The target was SsgA, a sporulation and cell division protein from Lentzea. The site was a largely helical surface, with hydrophobic side chains bordered by acidic ones and a few loop residues at its edges.

Target sequence: MHGNEDKEITRHLSFSATSRPGASVGAVLRYSTASPYEVTATFTSPADGSVVTWSFARELLFDGLFVATGCGDVSVRPAPQDADVIHLELRSDHGHAVLSTPVSDVAEFLAETHRVVAPGDESLWFNFDQELHRLVETG

The binder was a nanobody, which started as: QVQLQESGGGLVQPGGSLRLSCAASGTIVDRLLLGWYRQAPGKERELVASILDESSIYYAESVEGRFTISRDNVKNTLYLQMNSLKPEDTAMYYCRDLVTNSWGQGTQVTVSS

Numbering runs sequentially along each chain rather than by an antibody scheme. All structures and outcomes here were computer predictions of binding, not measurements.

In the starting model, the binder's Leu33 (CDR1) and Leu52 (CDR2) lay against target Phe62, while its Leu47 (framework), Ser50 (CDR2) and Leu98 (CDR3) gathered around Phe66. Binder Tyr58 hydrogen-bonded to target Asp63, and CDR3 engaged target Asp84 through an Arg96 salt bridge and an Asn101 hydrogen bond. Each variant was compared with the parent sequence, the best design up to that point.

R31H+L98T lowered the predicted affinity. Leu98 had rested on target Leu65, Phe66 and Val103, whereas the shorter, more polar threonine reached only Val103. The pose shifted, costing binder Arg96 its hydrogen bond to the target's Ala83 backbone. Position 31 in CDR1 only grazed the target either way, so lost hydrophobic packing was the likelier cause, though the replacements were not separated.

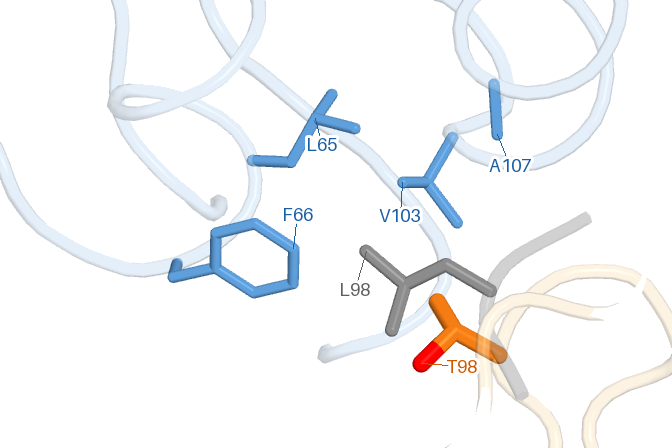
L98T beside target Leu65, Phe66, Val103 and Ala107, with the old side chain gray, the new one orange and target residues blue. The close-ups each come from a single predicted structure, whose polar contacts are dashed; the text goes by what most predictions agree on, which may be fewer bonds.

L33Q made a far poorer predicted binder. Leu33 had sat against target Phe62 and Ala107, and with glutamine there the binder could not be placed reliably. A polar amide was presumably a bad match for that nonpolar surface.

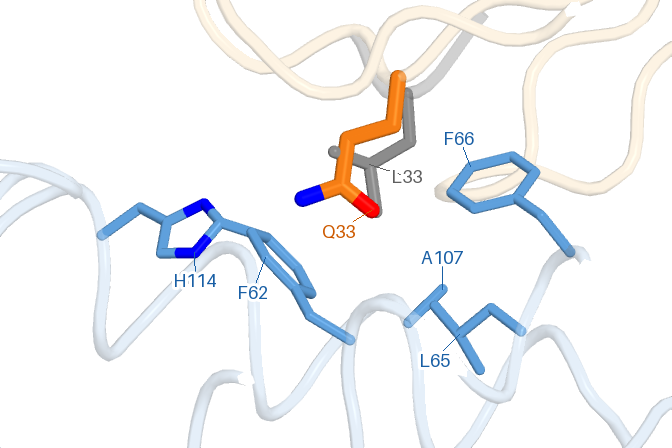
L33Q laid onto the earlier pose, near target Phe62, Leu65, Phe66 and Ala107.

L34E+D53K ranked far lower and gave no dependable model of the complex. Binder Leu34 had only brushed target Phe66, and Asp53 in CDR2 had only brushed Pro119, so the contacts explained little. A charge at position 34, which usually points into a nanobody's core, may have disturbed the fold.

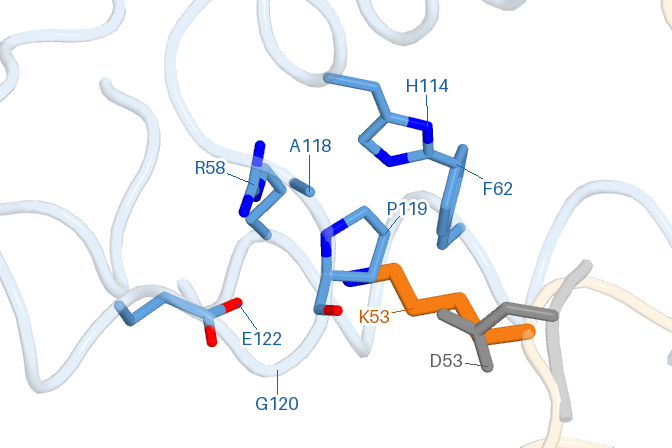
D53K superimposed on the earlier pose, near target Arg58, Phe62, His114 and Pro119.

Y58H+L98Q came out about level in the prediction. His58 kept the tyrosine's hydrogen bond to target Asp63 and packed against Phe62 in place of Val67, while Gln98 left the hydrophobic patch for Pro78. The binder shifted, losing the salt bridge from its Arg96 to Asp84 but forming one from its Asp53 to target Arg115. Gains and losses may have cancelled, and the parent sequence stayed.

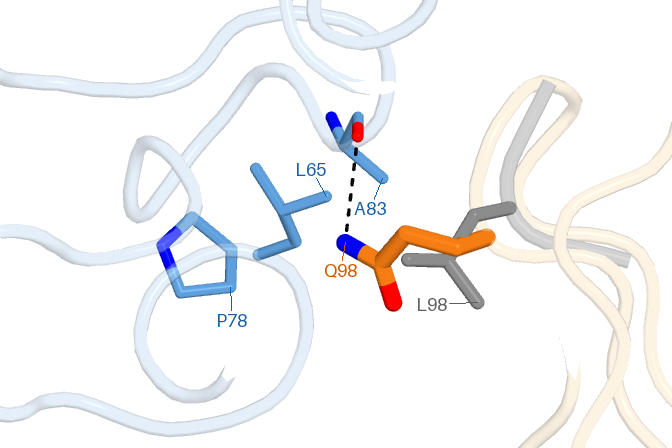
L98Q near target Leu65, Pro78 and Ala83, with the old binder laid onto the new pose.

With S50L, predicted affinity fell sharply. The small serine had fitted against target Phe66, and the leucine variant had no convincing pose. Although leucine suits an aromatic neighbor chemically, there was probably too little room for it.

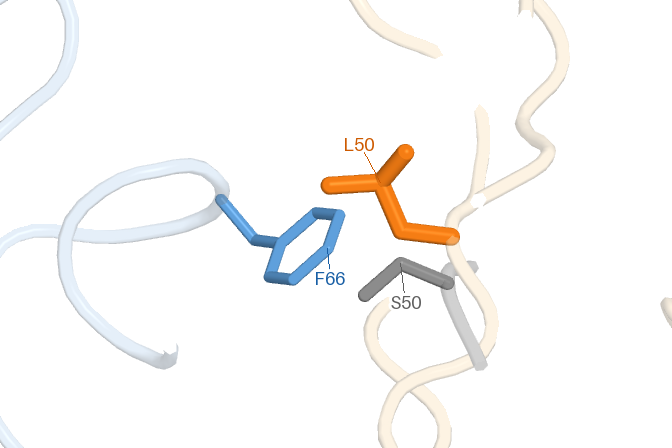
S50L next to target Phe66.

D53S+S56R came out far ahead in the prediction. Binder Ser56 in CDR2 had made no lasting contact, but arginine lay along target Glu59 and formed salt bridges with it and Asp63. Ser53 gave up a glancing contact with Pro119 and removed a negative charge. Both replacements plausibly suited this acidic edge, and they were carried forward together.

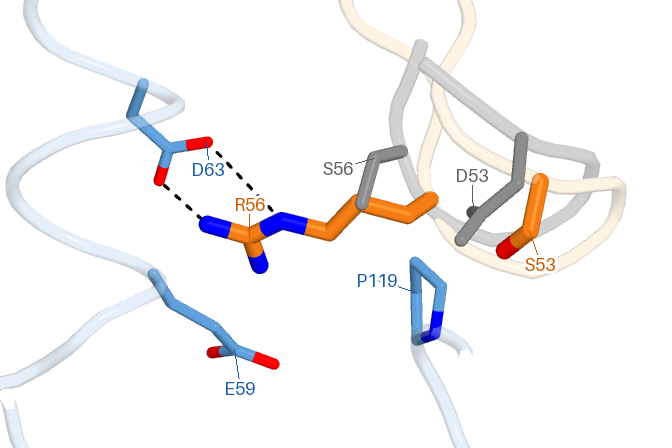
S56R and D53S with target Glu59, Asp63 and Pro119.

L34M+S50V left the predicted affinity essentially unchanged. Met34 skimmed target Phe66 as leucine had, and Val50 packed against that ring as serine had. A compact side chain apparently fitted at position 50 without adding anything, and neither replacement was kept.

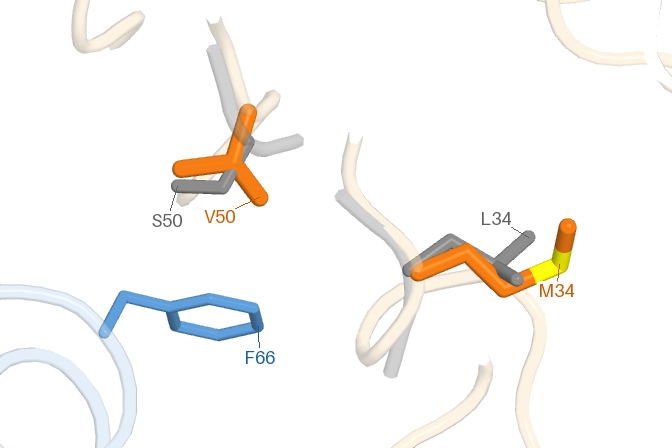
S50V and L34M beside target Phe66.

R31K+R56E ranked far below the parent sequence. Lys31 remained marginal, but Glu56 put a negative charge beside target Glu59 and Asp63, where arginine had formed salt bridges. Repulsion most likely outweighed its packing on Phe62 and Pro119 and a new hydrogen bond from binder Ser55 to the Pro119 backbone.

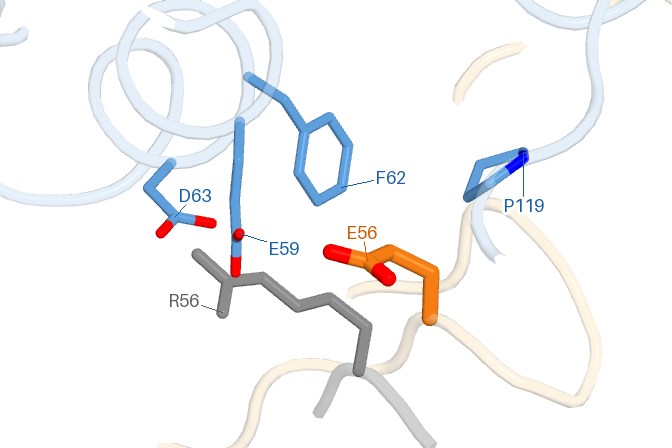
R56E among target Glu59, Phe62, Asp63 and Pro119.

L52F was a poorer predicted binder. In the parent sequence, Leu52 touched target Phe62, His114 and Pro119, and the phenylalanine traded Pro119 for Ala111. The rigid ring may have fitted less well, but the contacts gave no clear reason.

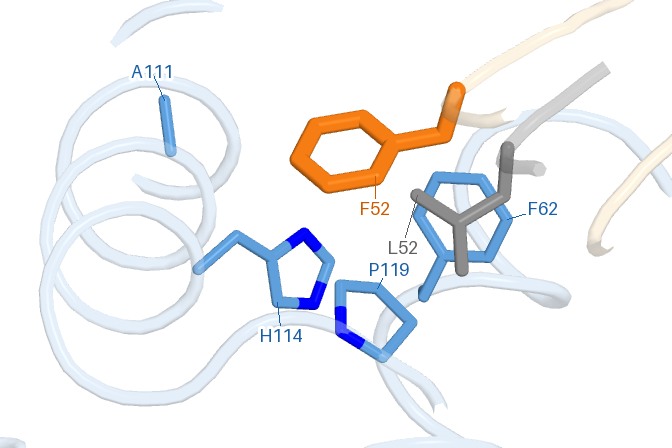
L52F with target Phe62, Ala111, His114 and Pro119.

S50R fell far behind in the prediction. Where serine had simply touched target Phe66, arginine also reached Val103, hydrogen-bonded to the backbone of Leu65 and Ala83, and formed a salt bridge with Asp84. However, the binder moved, taking its Leu33 off Phe62 and Ala107 and its Leu47 off Phe66. The new polar bonds seemed a poor exchange for that hydrophobic fit.

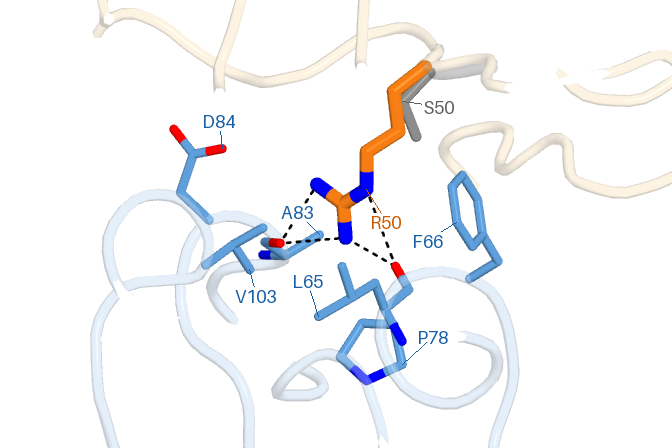
S50R near target Leu65, Phe66, Ala83 and Asp84, with the old binder laid onto the new pose.

Predicted affinity dropped steeply with S50T+R56I. Thr50 preserved the contact with target Phe66, but Ile56 touched only Pro119 and could not pair with Glu59 or Asp63. Since the similarly sized valine had been tolerated at position 50, the lost salt bridges were the more probable cause.

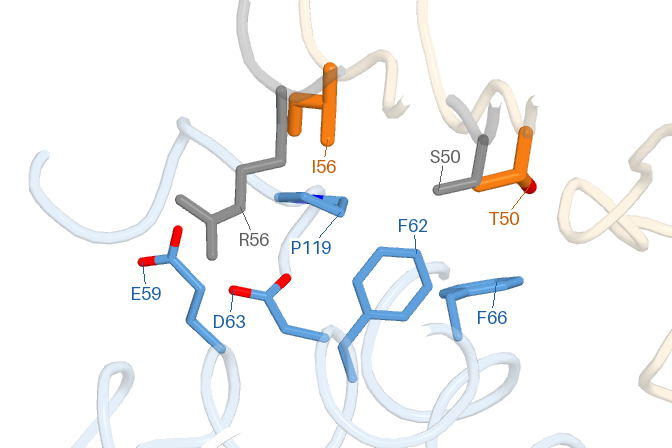
R56I and S50T with target Glu59, Asp63, Phe66 and Pro119.

R56H raised the predicted affinity and became the parent sequence. In place of arginine's salt bridges, histidine packed against target Glu59 and Asp63 and hydrogen-bonded to Asp63. A full positive charge thus appeared unnecessary, and a compact hydrogen-bond donor may have fitted this edge more closely.

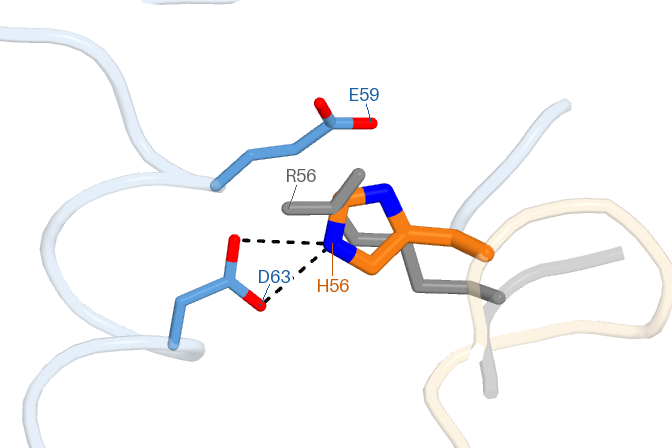
R56H beside target Glu59 and Asp63.

H56R+V99I ranked much lower. Arg56 regained its salt bridges to target Glu59 and Asp63, while Ile99 in CDR3 added Ala111 to the valine's contacts with Ala107 and Glu108. Arginine had already trailed histidine, but this pair could not show how much each replacement cost.

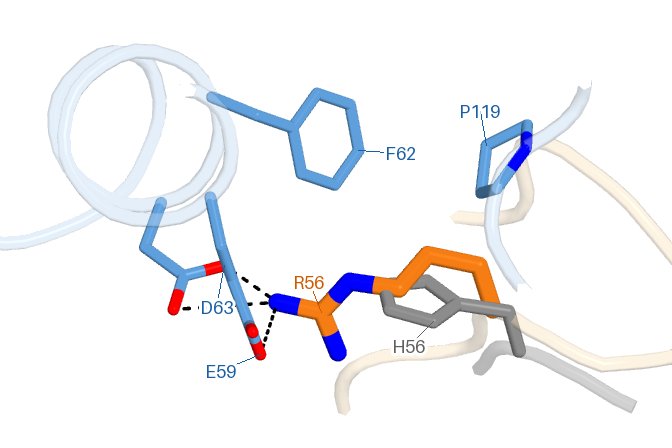
H56R near target Glu59, Phe62, Asp63 and Pro119, with the old binder laid onto the new pose.

V99I alone was also a far poorer predicted binder. Isoleucine again reached target Ala111 as well as Ala107 and Glu108. Elsewhere, binder Leu33 picked up Phe66, and His56 touched Pro119 but lost its hydrogen bond to Asp63. The extra methyl group may have nudged the binder against the helix, at a cost felt across the interface in CDR2.

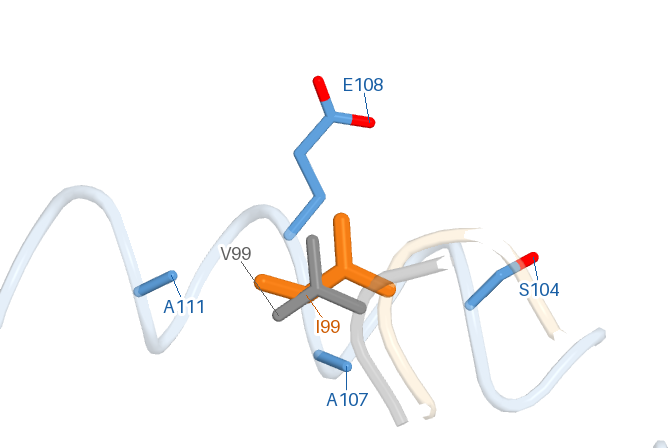
V99I against target Ser104, Ala107, Glu108 and Ala111.

L33F+S55G came out ahead in the prediction and was kept. Phe33 retained the leucine's contacts with target Phe62, Ala107 and Leu110 and extended to Leu65, Ala111 and His114. Binder Leu32 took over Phe62 and Pro119 from Leu52, which moved against Asp63, and His56 left Glu59. Fuller packing by the ring was the natural explanation. Position 55 made no persistent contact before or after, but glycine could have helped CDR2 rearrange.

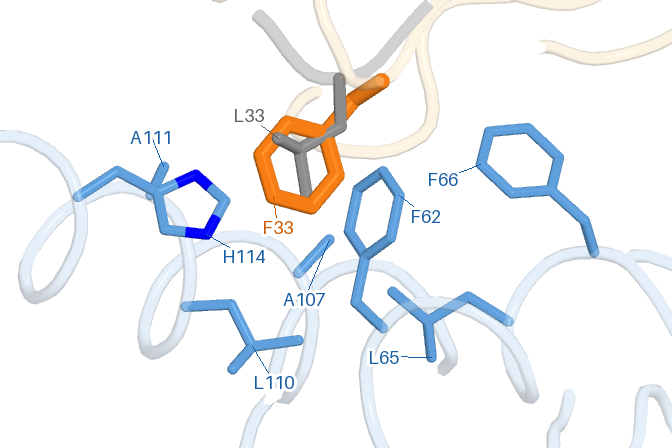
L33F among target Phe62, Leu65, Ala107, Leu110, Ala111 and His114.

That variant was the best overall. It carried L33F+D53S+S55G+S56H and was a far better predicted binder than the start, with a confidently modelled interface.

Final sequence: QVQLQESGGGLVQPGGSLRLSCAASGTIVDRLFLGWYRQAPGKERELVASILSEGHIYYAESVEGRFTISRDNVKNTLYLQMNSLKPEDTAMYYCRDLVTNSWGQGTQVTVSS

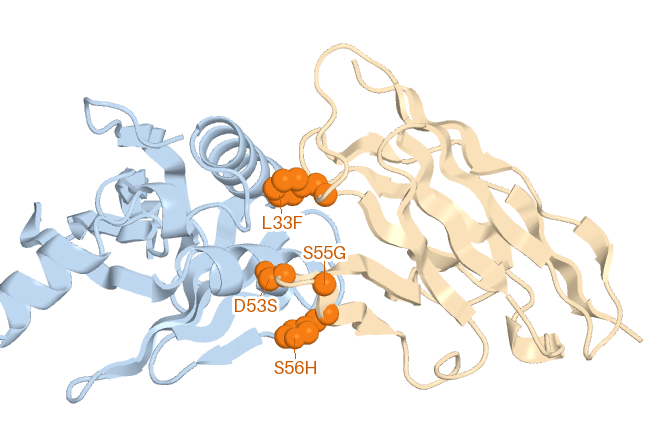
The whole final complex, with the target pale blue, the binder pale orange and side chains that differ from the start as orange spheres.

The predictions favored a binder that covered the target's hydrophobic center with side chains of the right size. Binder position 33 needed a hydrophobic residue, and the best design had phenylalanine there, between target Phe62 and the helix bearing Ala107 and Leu110. Leucines at binder positions 47, 52 and 98, with a small residue at 50, enclosed target Phe66, and valine suited position 99 against Ala107.

At the acidic borders, the predictions favored hydrogen-bond donors or positive charge. Binder Arg96 and Asn101 held target Asp84, though neither was varied. Near target Glu59 and Asp63, histidine did best at binder position 56, followed by arginine, yet in the final model it was Ser53 that hydrogen-bonded to Asp63, with binder Glu54 still close to the like-charged Glu59. The choices to avoid, by these predictions, were a polar amide at 33, long side chains at 50, extra bulk at 52 or 99 and, on the evidence of paired replacements, acidic or purely aliphatic residues at 56.